The target is glutaredoxin.

Target sequence: METIDKIKQQIAENTILLYMKGSPKLPSCGFSSQASQALMACGEKFAYVDILQNPDIRAELPKYAQWPTFPQLWVEGELIGGCDIILEMFQKGELQPLIKEAAARNEGDAE

Starting binder, a nanobody: QVQLVESGGGLVQPGRSLRLSCAASGYTISRGTMAWYRQAPGKQRELVASINLVGRTNYADSVKGRFTISRDNGKNTVYLQMNSLKPEDTAVYYCNVMYRDYWGQGTQVTVSS

Co-folded model of the target and the binder:
């Protein structure tokens, strides 16, 4: 499977997906830590991909996304943004409703 | 059935302006990232501008300060305001739903004296 096909599949199969350095439990950089904390505070399950353990994805996702940095939050197949957008939306009270509505549309989908 | 229909292209003199429109049907533009691409003869298609679901915009360096992407969610329409047009802006301009591989047919923009 080509790396780009793997990326498309991950985004399609996971309603809420965070590409990050490290994991939510053990983030490897401050931006990934802040983004994952904000997303966890929204109270819905999400998938993640540790791009440090996936160097093929780390190399290809920025090209596909037209977004050069990590973390990247993808919701229902759409790129929301990186750390600065995630935190801005969180502070404005916009992130939680977006996450809650996406989870509700996919009720029963654990992927 | 997603349809993207571009309009507003034409032949204009350098320094003039055009406004492109992209009317979408079958896809709600406020839920995703909308983009304008262009392709000049003999060149690869390039990203010109994008606007994401929260309204954050990005531009190619060659058009920054001259082009503005915007949208009207009520009309489900994306716009590209192109000011101070140069011959180098001559291309077919395409509307695109980023990440979903939905494309319009394109509209020709020709900047020539």
């Amino acid at each position: 499977m080509e790396t780009i096909d793997k990326i498309k599949q991950q985004i399609a199969e996971n309603t809420i997906l965070l590409y990050m350095k490290g994991s939510p439990k053990l983030p490897s950089c401050g931006f990934s830590s802040q983004a994952s904390q904000a997303l966890m505070a929204c109270g819905e399950k999400f998938a993640y991909v540790d791009i440090l353990q996936n160097p093929d994805i780390r190399a290809e996702l920025p090209k596909y996304a037209q977004w050069p940095t990590f973390p990247q939050l993808w919701v229902e197949g759409e790129l929301i943004g990186g750390c600065d957008i995630i935190l801005e939306m969180f502070q404005k009270g916009e992130l939680q409703p977006l996450i809650k509505e996406a989870a509700a549309r996919n009720e029963g989908d654990a992927e | 059935q997603v349809q993207l229909v571009e309009s507003g292209g034409g032949l204009v003199q350098p320094g003039r302006s055009l406004r492109l429109s992209c009317a979408a049907s079958g896809y709600t533009i406020s839920r995703g990232t909308m983009a304008w691409y262009r392709q000049a003869p003999g060149k690869q298609r390039e990203l010109v501008a994008s606007i994401n679901l929260v309204g954050r915009t990005n531009y190619a360096d060659s058009v920054k300060g001259r082009f503005t992407i915007s949208r009207d969610n009520g009309k489900n329409t994306v716009y590209l305001q192109m000011n101070s047009l140069k011959p180098e802006d001559t291309a077919v301009y395409y509307c695109n739903v980023m990440y979903r591989d939905y494309w319009g047919q394109g509209t020709q923009v020709t900047v020539s004296s």

Every verdict on binding below comes from a computed interface score, and the structures are modelled too; nothing here has been measured.

Trial 1 makes one substitution, G32N, in CDR1, the binder's first binding loop (residues are numbered straight along each chain). If G32N is made, the binder is predicted to bind the target better, so it becomes the reference. In the starting design G32 has no side chain to offer and only brushes the target's E78. N32 hydrogen-bonds to E78 and packs against it. Nearby, T33 gains hydrogen bonds to E78 through both its backbone and its side chain, and the side chain of N52 gains one to the backbone of the target's L79, while Y27 gives up its bond to E78. A likely reason for the gain is that a polar amide suits an acidic partner better than a bare glycine does.

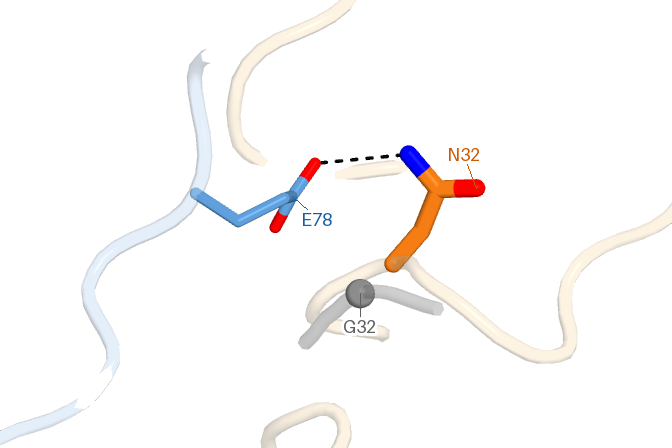
G32N on the binder, with the old side chain in gray, the new one in orange and the target's E78 in blue. Throughout, dashed lines are the polar contacts of just the one model drawn; the discussion ignores those that don't recur across predictions.

Trial 2 substitutes Y99R in CDR3, the third binding loop. The Y99R variant should bind the target far less tightly than the reference, by prediction, and the reference stays. Y99 packs among the target's Y64, A65, W74, E78 and L79, and its side chain hydrogen-bonds to the backbone of A65. With R99 the model finds no placement it trusts, so there are no new contacts to read. Arginine could in principle pair with acidic E78, but it has no aromatic ring, and that loss probably costs more.

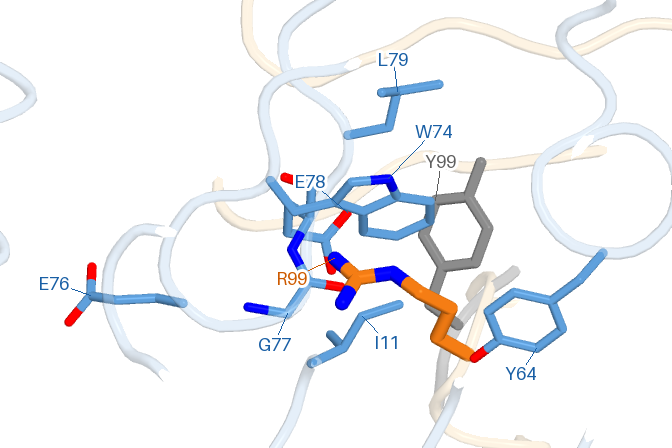
Y99R laid onto the earlier design's pose, with target residues including Y64, W74, E78 and L79.

Trial 3 pairs R31K in CDR1 with V54F in CDR2, the second binding loop. For binding to the target, R31K with V54F is predicted to be very harmful, and the reference is unchanged. R31 lies against the target's R105, a neighbor of like charge, and lysine keeps that positive charge. V54 packs on the target's M89, where phenylalanine is a good deal bulkier. The variant has no reliable modelled pose, and since the two changes arrive together, neither can be singled out.

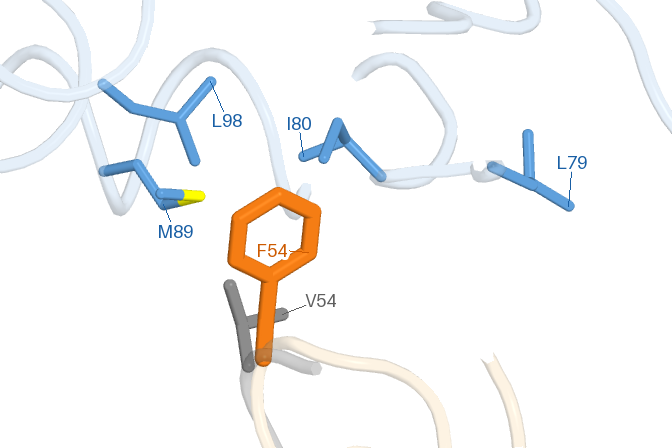
V54F laid onto the earlier design's pose, with the target's L79, I80, M89 and L98.

Trial 4 pairs V54P in CDR2 with Y99G in CDR3. The V54P, Y99G variant shows much poorer predicted binding, and the reference stands. Glycine removes the whole side chain that sat among Y64, A65, W74, E78 and L79, along with its hydrogen bond to the backbone of A65. Proline replaces the valine that touched M89. Losing so large a contact surface at position 99 is a plausible cause, but the share owed to V54P is unknown, and the model offers no dependable pose.

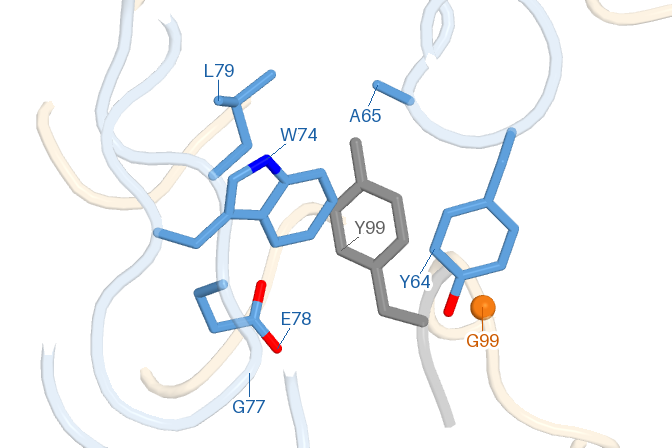
Y99G laid onto the earlier design's pose, with target residues including Y64, A65, W74 and L79.

Trial 5 pairs T33F in CDR1 with N58D in CDR2. Given T33F and N58D, the variant is expected to fall far short of the reference in binding the target, so neither is kept. T33 hydrogen-bonds to E78 with both its backbone and its side chain; phenylalanine has no side-chain group to do the same, and it sets a large greasy surface beside an acid. N58 has only a glancing contact with the target's Q66. The position of the variant is not modelled with confidence, and the trial cannot separate the two substitutions.

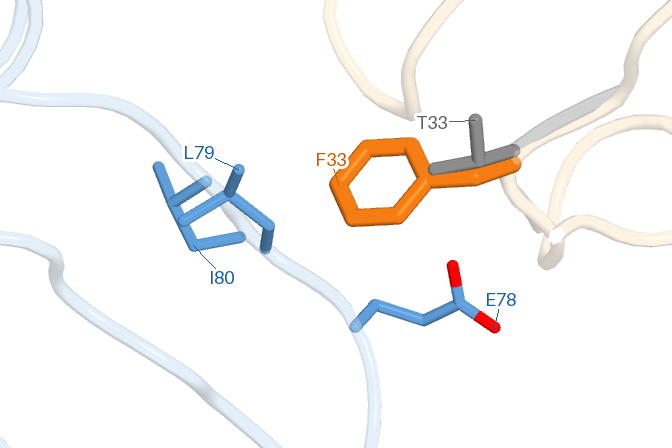
T33F laid onto the earlier design's pose, with the target's E78, L79 and I80.

Trial 6 pairs V54R in CDR2 with Y99H in CDR3. Status of V54R with Y99H: predicted affinity strongly diminished versus the reference, which is retained. Histidine keeps a ring, but a smaller and more polar one than tyrosine's, in the site lined by Y64, A65, W74, E78 and L79. Arginine puts a charge where valine had packed on M89. Either could do damage; the pair does not say which, and no credible pose emerges.

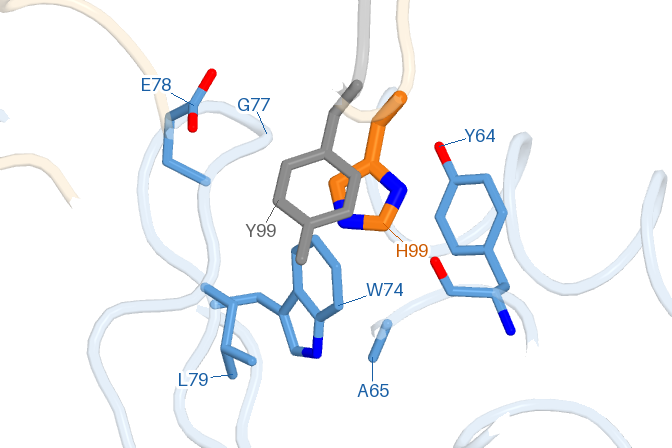
Y99H laid onto the earlier design's pose, with target residues including Y64, A65, W74 and L79.

Trial 7 pairs N52F with L53R, side by side in CDR2. If N52F and L53R are made, the binder is predicted to bind the target better, and both are carried forward in a new reference. The side chain of N52 had hydrogen-bonded to the backbone of the target's L79 and I80; F52 instead packs on W67 and L79. R53 still packs on I80, as L53 did, although it now sits near R105, a like charge. V54 also gains contact with I85. Trading polar contacts for greasy ones beside W67 may help, but the two substitutions are not tested apart.

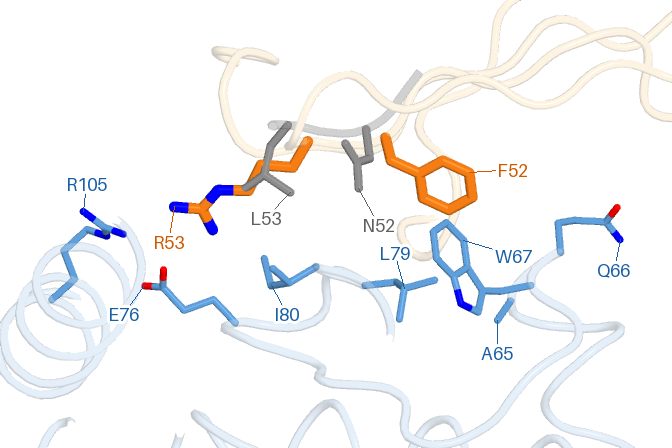
N52F and L53R on the binder, with target residues including W67, L79, I80 and R105.

Trial 8 returns to CDR3 with Y99E. The Y99E variant should bind the target far less tightly than the reference, according to the prediction, and is set aside. Glutamate replaces the ring that packs on Y64, A65, W74, E78 and L79, and the model loses its grip on where the binder sits. Besides lacking the ring, glutamate brings a negative charge close to E78, which is also negative, so repulsion may add to the loss.

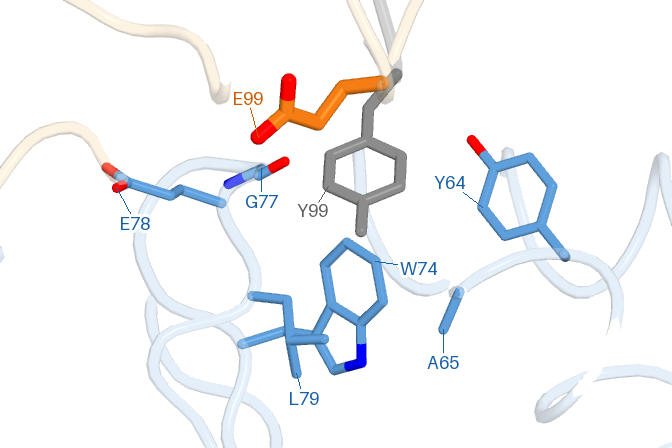
Y99E on the binder, with target residues including Y64, A65, W74 and E78.

Trial 9 moves one residue along CDR3, to R100Y. For binding to the target, R100Y is predicted to be very harmful, and the reference holds. The side chain of R100 hydrogen-bonds to the backbone of the target's E76 and forms a salt bridge with E78. Y100 keeps the first contact and loses the second, and neighboring Y99 no longer packs on E78. Tyrosine carries no positive charge to pair with the acid, which probably accounts for much of the drop.

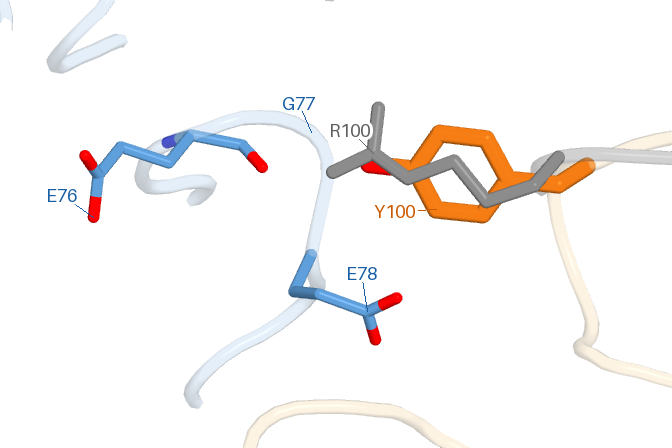
R100Y on the binder, with the target's E76, G77 and E78.

Trial 10 is Y99V. The Y99V variant shows much poorer predicted binding, and the reference is kept. Valine is hydrophobic, as this site might seem to ask, but it is small, has no ring and cannot make the side-chain hydrogen bond to the backbone of A65. Again the modelled pose is not one to rely on. Greasiness alone seems not to be enough here.

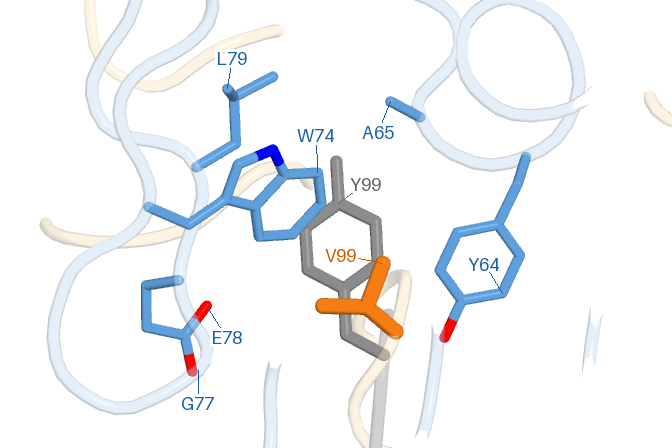
Y99V on the binder, with target residues including Y64, A65, W74 and L79.

Trial 11 revisits CDR2 with F52L. Given F52L, the variant is expected to surpass the reference in binding the target, and it becomes the new reference. The contacts do not make this obvious: L52 still packs on W67 but drops L79, and N58 loses a side-chain hydrogen bond to the backbone of Q66. In return, R53 now packs on the target's L98. Perhaps the smaller leucine lets the loop settle better, but that is a guess.

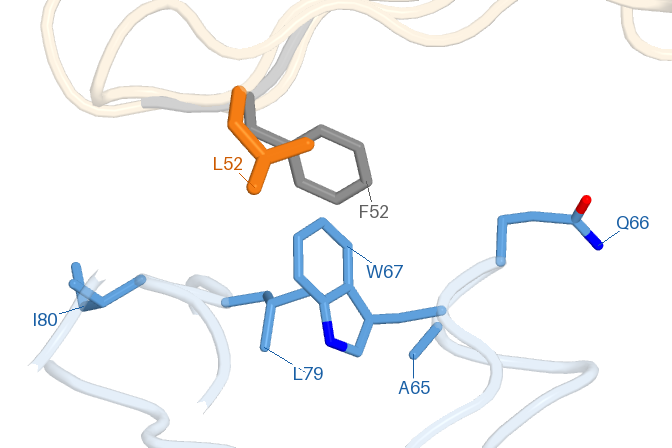
F52L on the binder, with target residues including W67, L79 and I80.

Trial 12 is Y99D. Status of Y99D: predicted affinity greatly diminished versus the reference, which does not change. Aspartate is short and negatively charged, so it cannot replace the ring's packing on Y64, A65, W74 and L79, and it stands near acidic E78. No confident placement results, much as with glutamate at the same position.

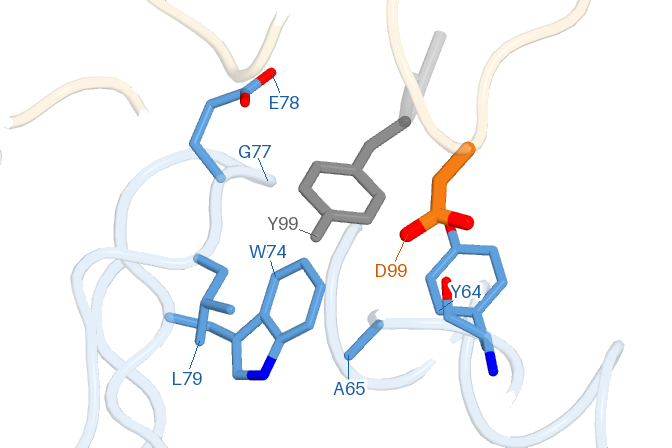
Y99D laid onto the earlier design's pose, with target residues including Y64, A65, W74 and E78.

Trial 13 is Y99L. If Y99L is made, the binder is predicted to bind the target much worse, and it is not carried forward. Leucine is larger than valine and fully hydrophobic, yet the model still cannot place the variant reliably. What leucine lacks is the aromatic ring and the hydroxyl, so one or both probably matter.

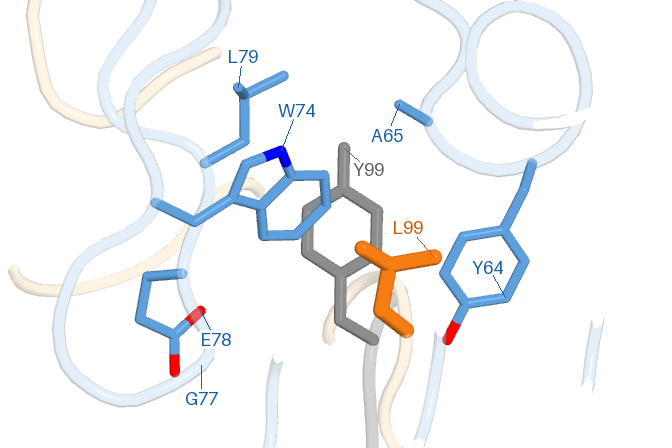
Y99L on the binder, with target residues including Y64, A65, W74 and L79.

Trial 14 combines Y99L with R53S in CDR2. The R53S, Y99L variant should bind the target far less tightly than the reference, as computed, and the reference remains. Serine shortens the side chain that packs on L98 and removes the charge near R105. Because Y99L does as badly alone, this trial says little about R53S.

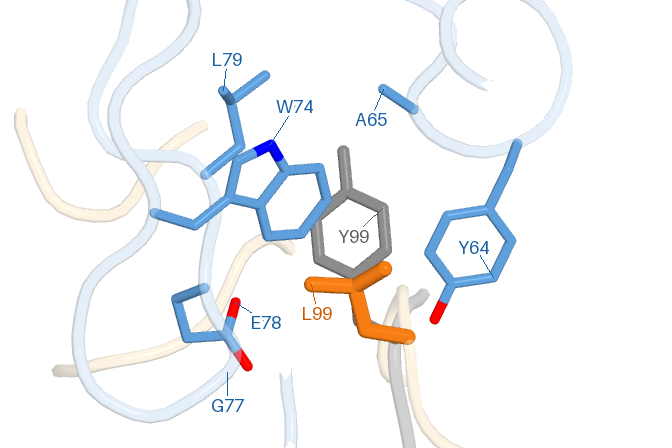
Y99L laid onto the earlier design's pose, with target residues including Y64, A65, W74 and L79.

Trial 15 is T33L in CDR1. For binding to the target, T33L is predicted to be very harmful, and the reference stays in place. In this reference T33 meets E78 through a backbone hydrogen bond, which leucine could in principle also make, so the contact alone does not explain the result. A bulkier, greasy side chain beside an acid is the likelier problem, and the pose is again uncertain.

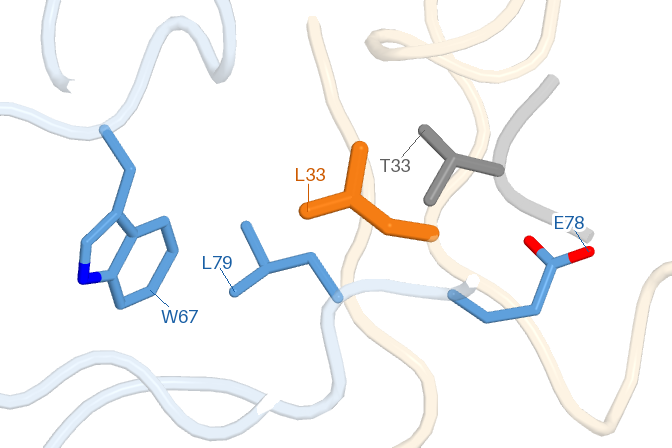
T33L on the binder, with the target's W67, E78 and L79.

Trial 16 pairs L52F in CDR2 with R100H in CDR3. The L52F, R100H variant shows poorer predicted binding, a plain loss rather than a collapse, and the reference is kept. F52 regains L79, and N58 regains its bond to the backbone of Q66. H100 hydrogen-bonds to E78 but gives up the salt bridge and the bond to the backbone of E76. R53 loses L98, V54 loses M89 and Y99 loses E78. Trial 11 favored leucine over phenylalanine at 52, so L52F probably contributes; the part played by R100H is unclear.

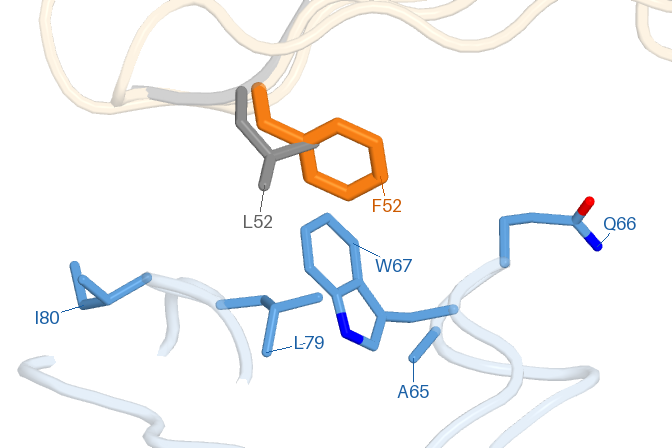
L52F on the binder, with target residues including W67, L79 and I80.

Trial 17 pairs N32G in CDR1 with R100H in CDR3. Given N32G and R100H, the variant is expected to roughly equal the reference in binding the target, so the reference is not replaced. G32 again only grazes E78, and H100 hydrogen-bonds to E78 without the salt bridge. T33, R53 and Y99 lose their contacts with E78, L98 and E78 in turn, while Y27 regains a bond to E78 and R31 gains a salt bridge with E76. These new polar links may offset the losses.

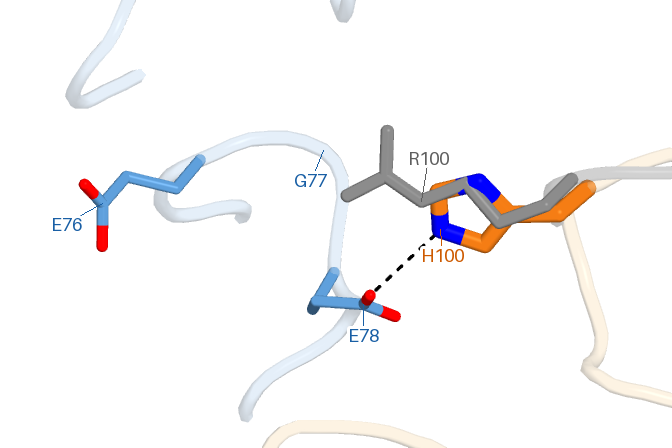
R100H on the binder, with the target's E76, G77 and E78.

The best design overall is therefore the reference set in trial 11, which carries G32N, N52L and L53R relative to the start. It is predicted to bind far better than the starting design, with moderate confidence in its modelled interface.

Final binder: QVQLVESGGGLVQPGRSLRLSCAASGYTISRNTMAWYRQAPGKQRELVASILRVGRTNYADSVKGRFTISRDNGKNTVYLQMNSLKPEDTAVYYCNVMYRDYWGQGTQVTVSS

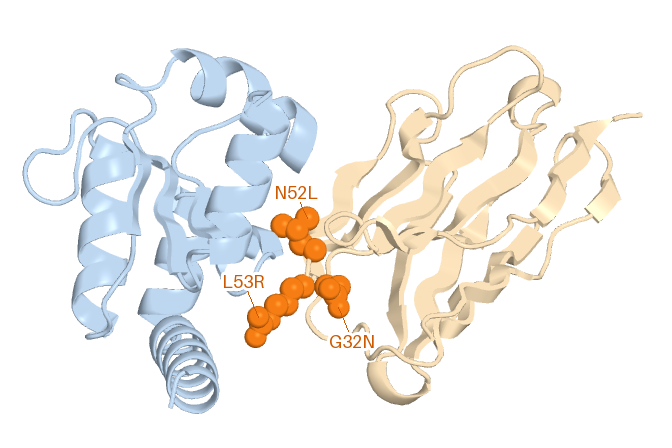
The whole final complex, target in pale blue and binder in pale orange, with the side chains that differ from the start as orange spheres.

What do the predictions favor against glutaredoxin? Above all, a tyrosine at 99, set among Y64, A65, W74, E78 and L79. Arginine, glutamate, aspartate, valine and leucine each fail there alone, and glycine and histidine fail in company, so charge, small size and plain greasiness all look like poor substitutes for that ring and its hydroxyl.

Around the acidic E78, the binder does well with polar or positive groups. At 100, arginine makes a salt bridge, histidine keeps a hydrogen bond and is tolerated in one pairing, and tyrosine loses the link and fares badly. At 32, asparagine helps the starting design, though trial 17 hints that it is not indispensable later. At 33, keep threonine and avoid large hydrophobic residues: leucine fails alone, phenylalanine alongside N58D.

In CDR2, position 52 favors a hydrophobic side chain against W67, with leucine ahead of phenylalanine. Arginine at 53 is compatible with good predicted binding despite R105 nearby, but its own effect is never isolated. Valine at 54, packed on I85 and M89, is best left alone for now; phenylalanine, proline and arginine all appear in failed pairs, which is a warning and not proof. R56, in a salt bridge with D84, is never varied, so keeping it is simply the cautious choice.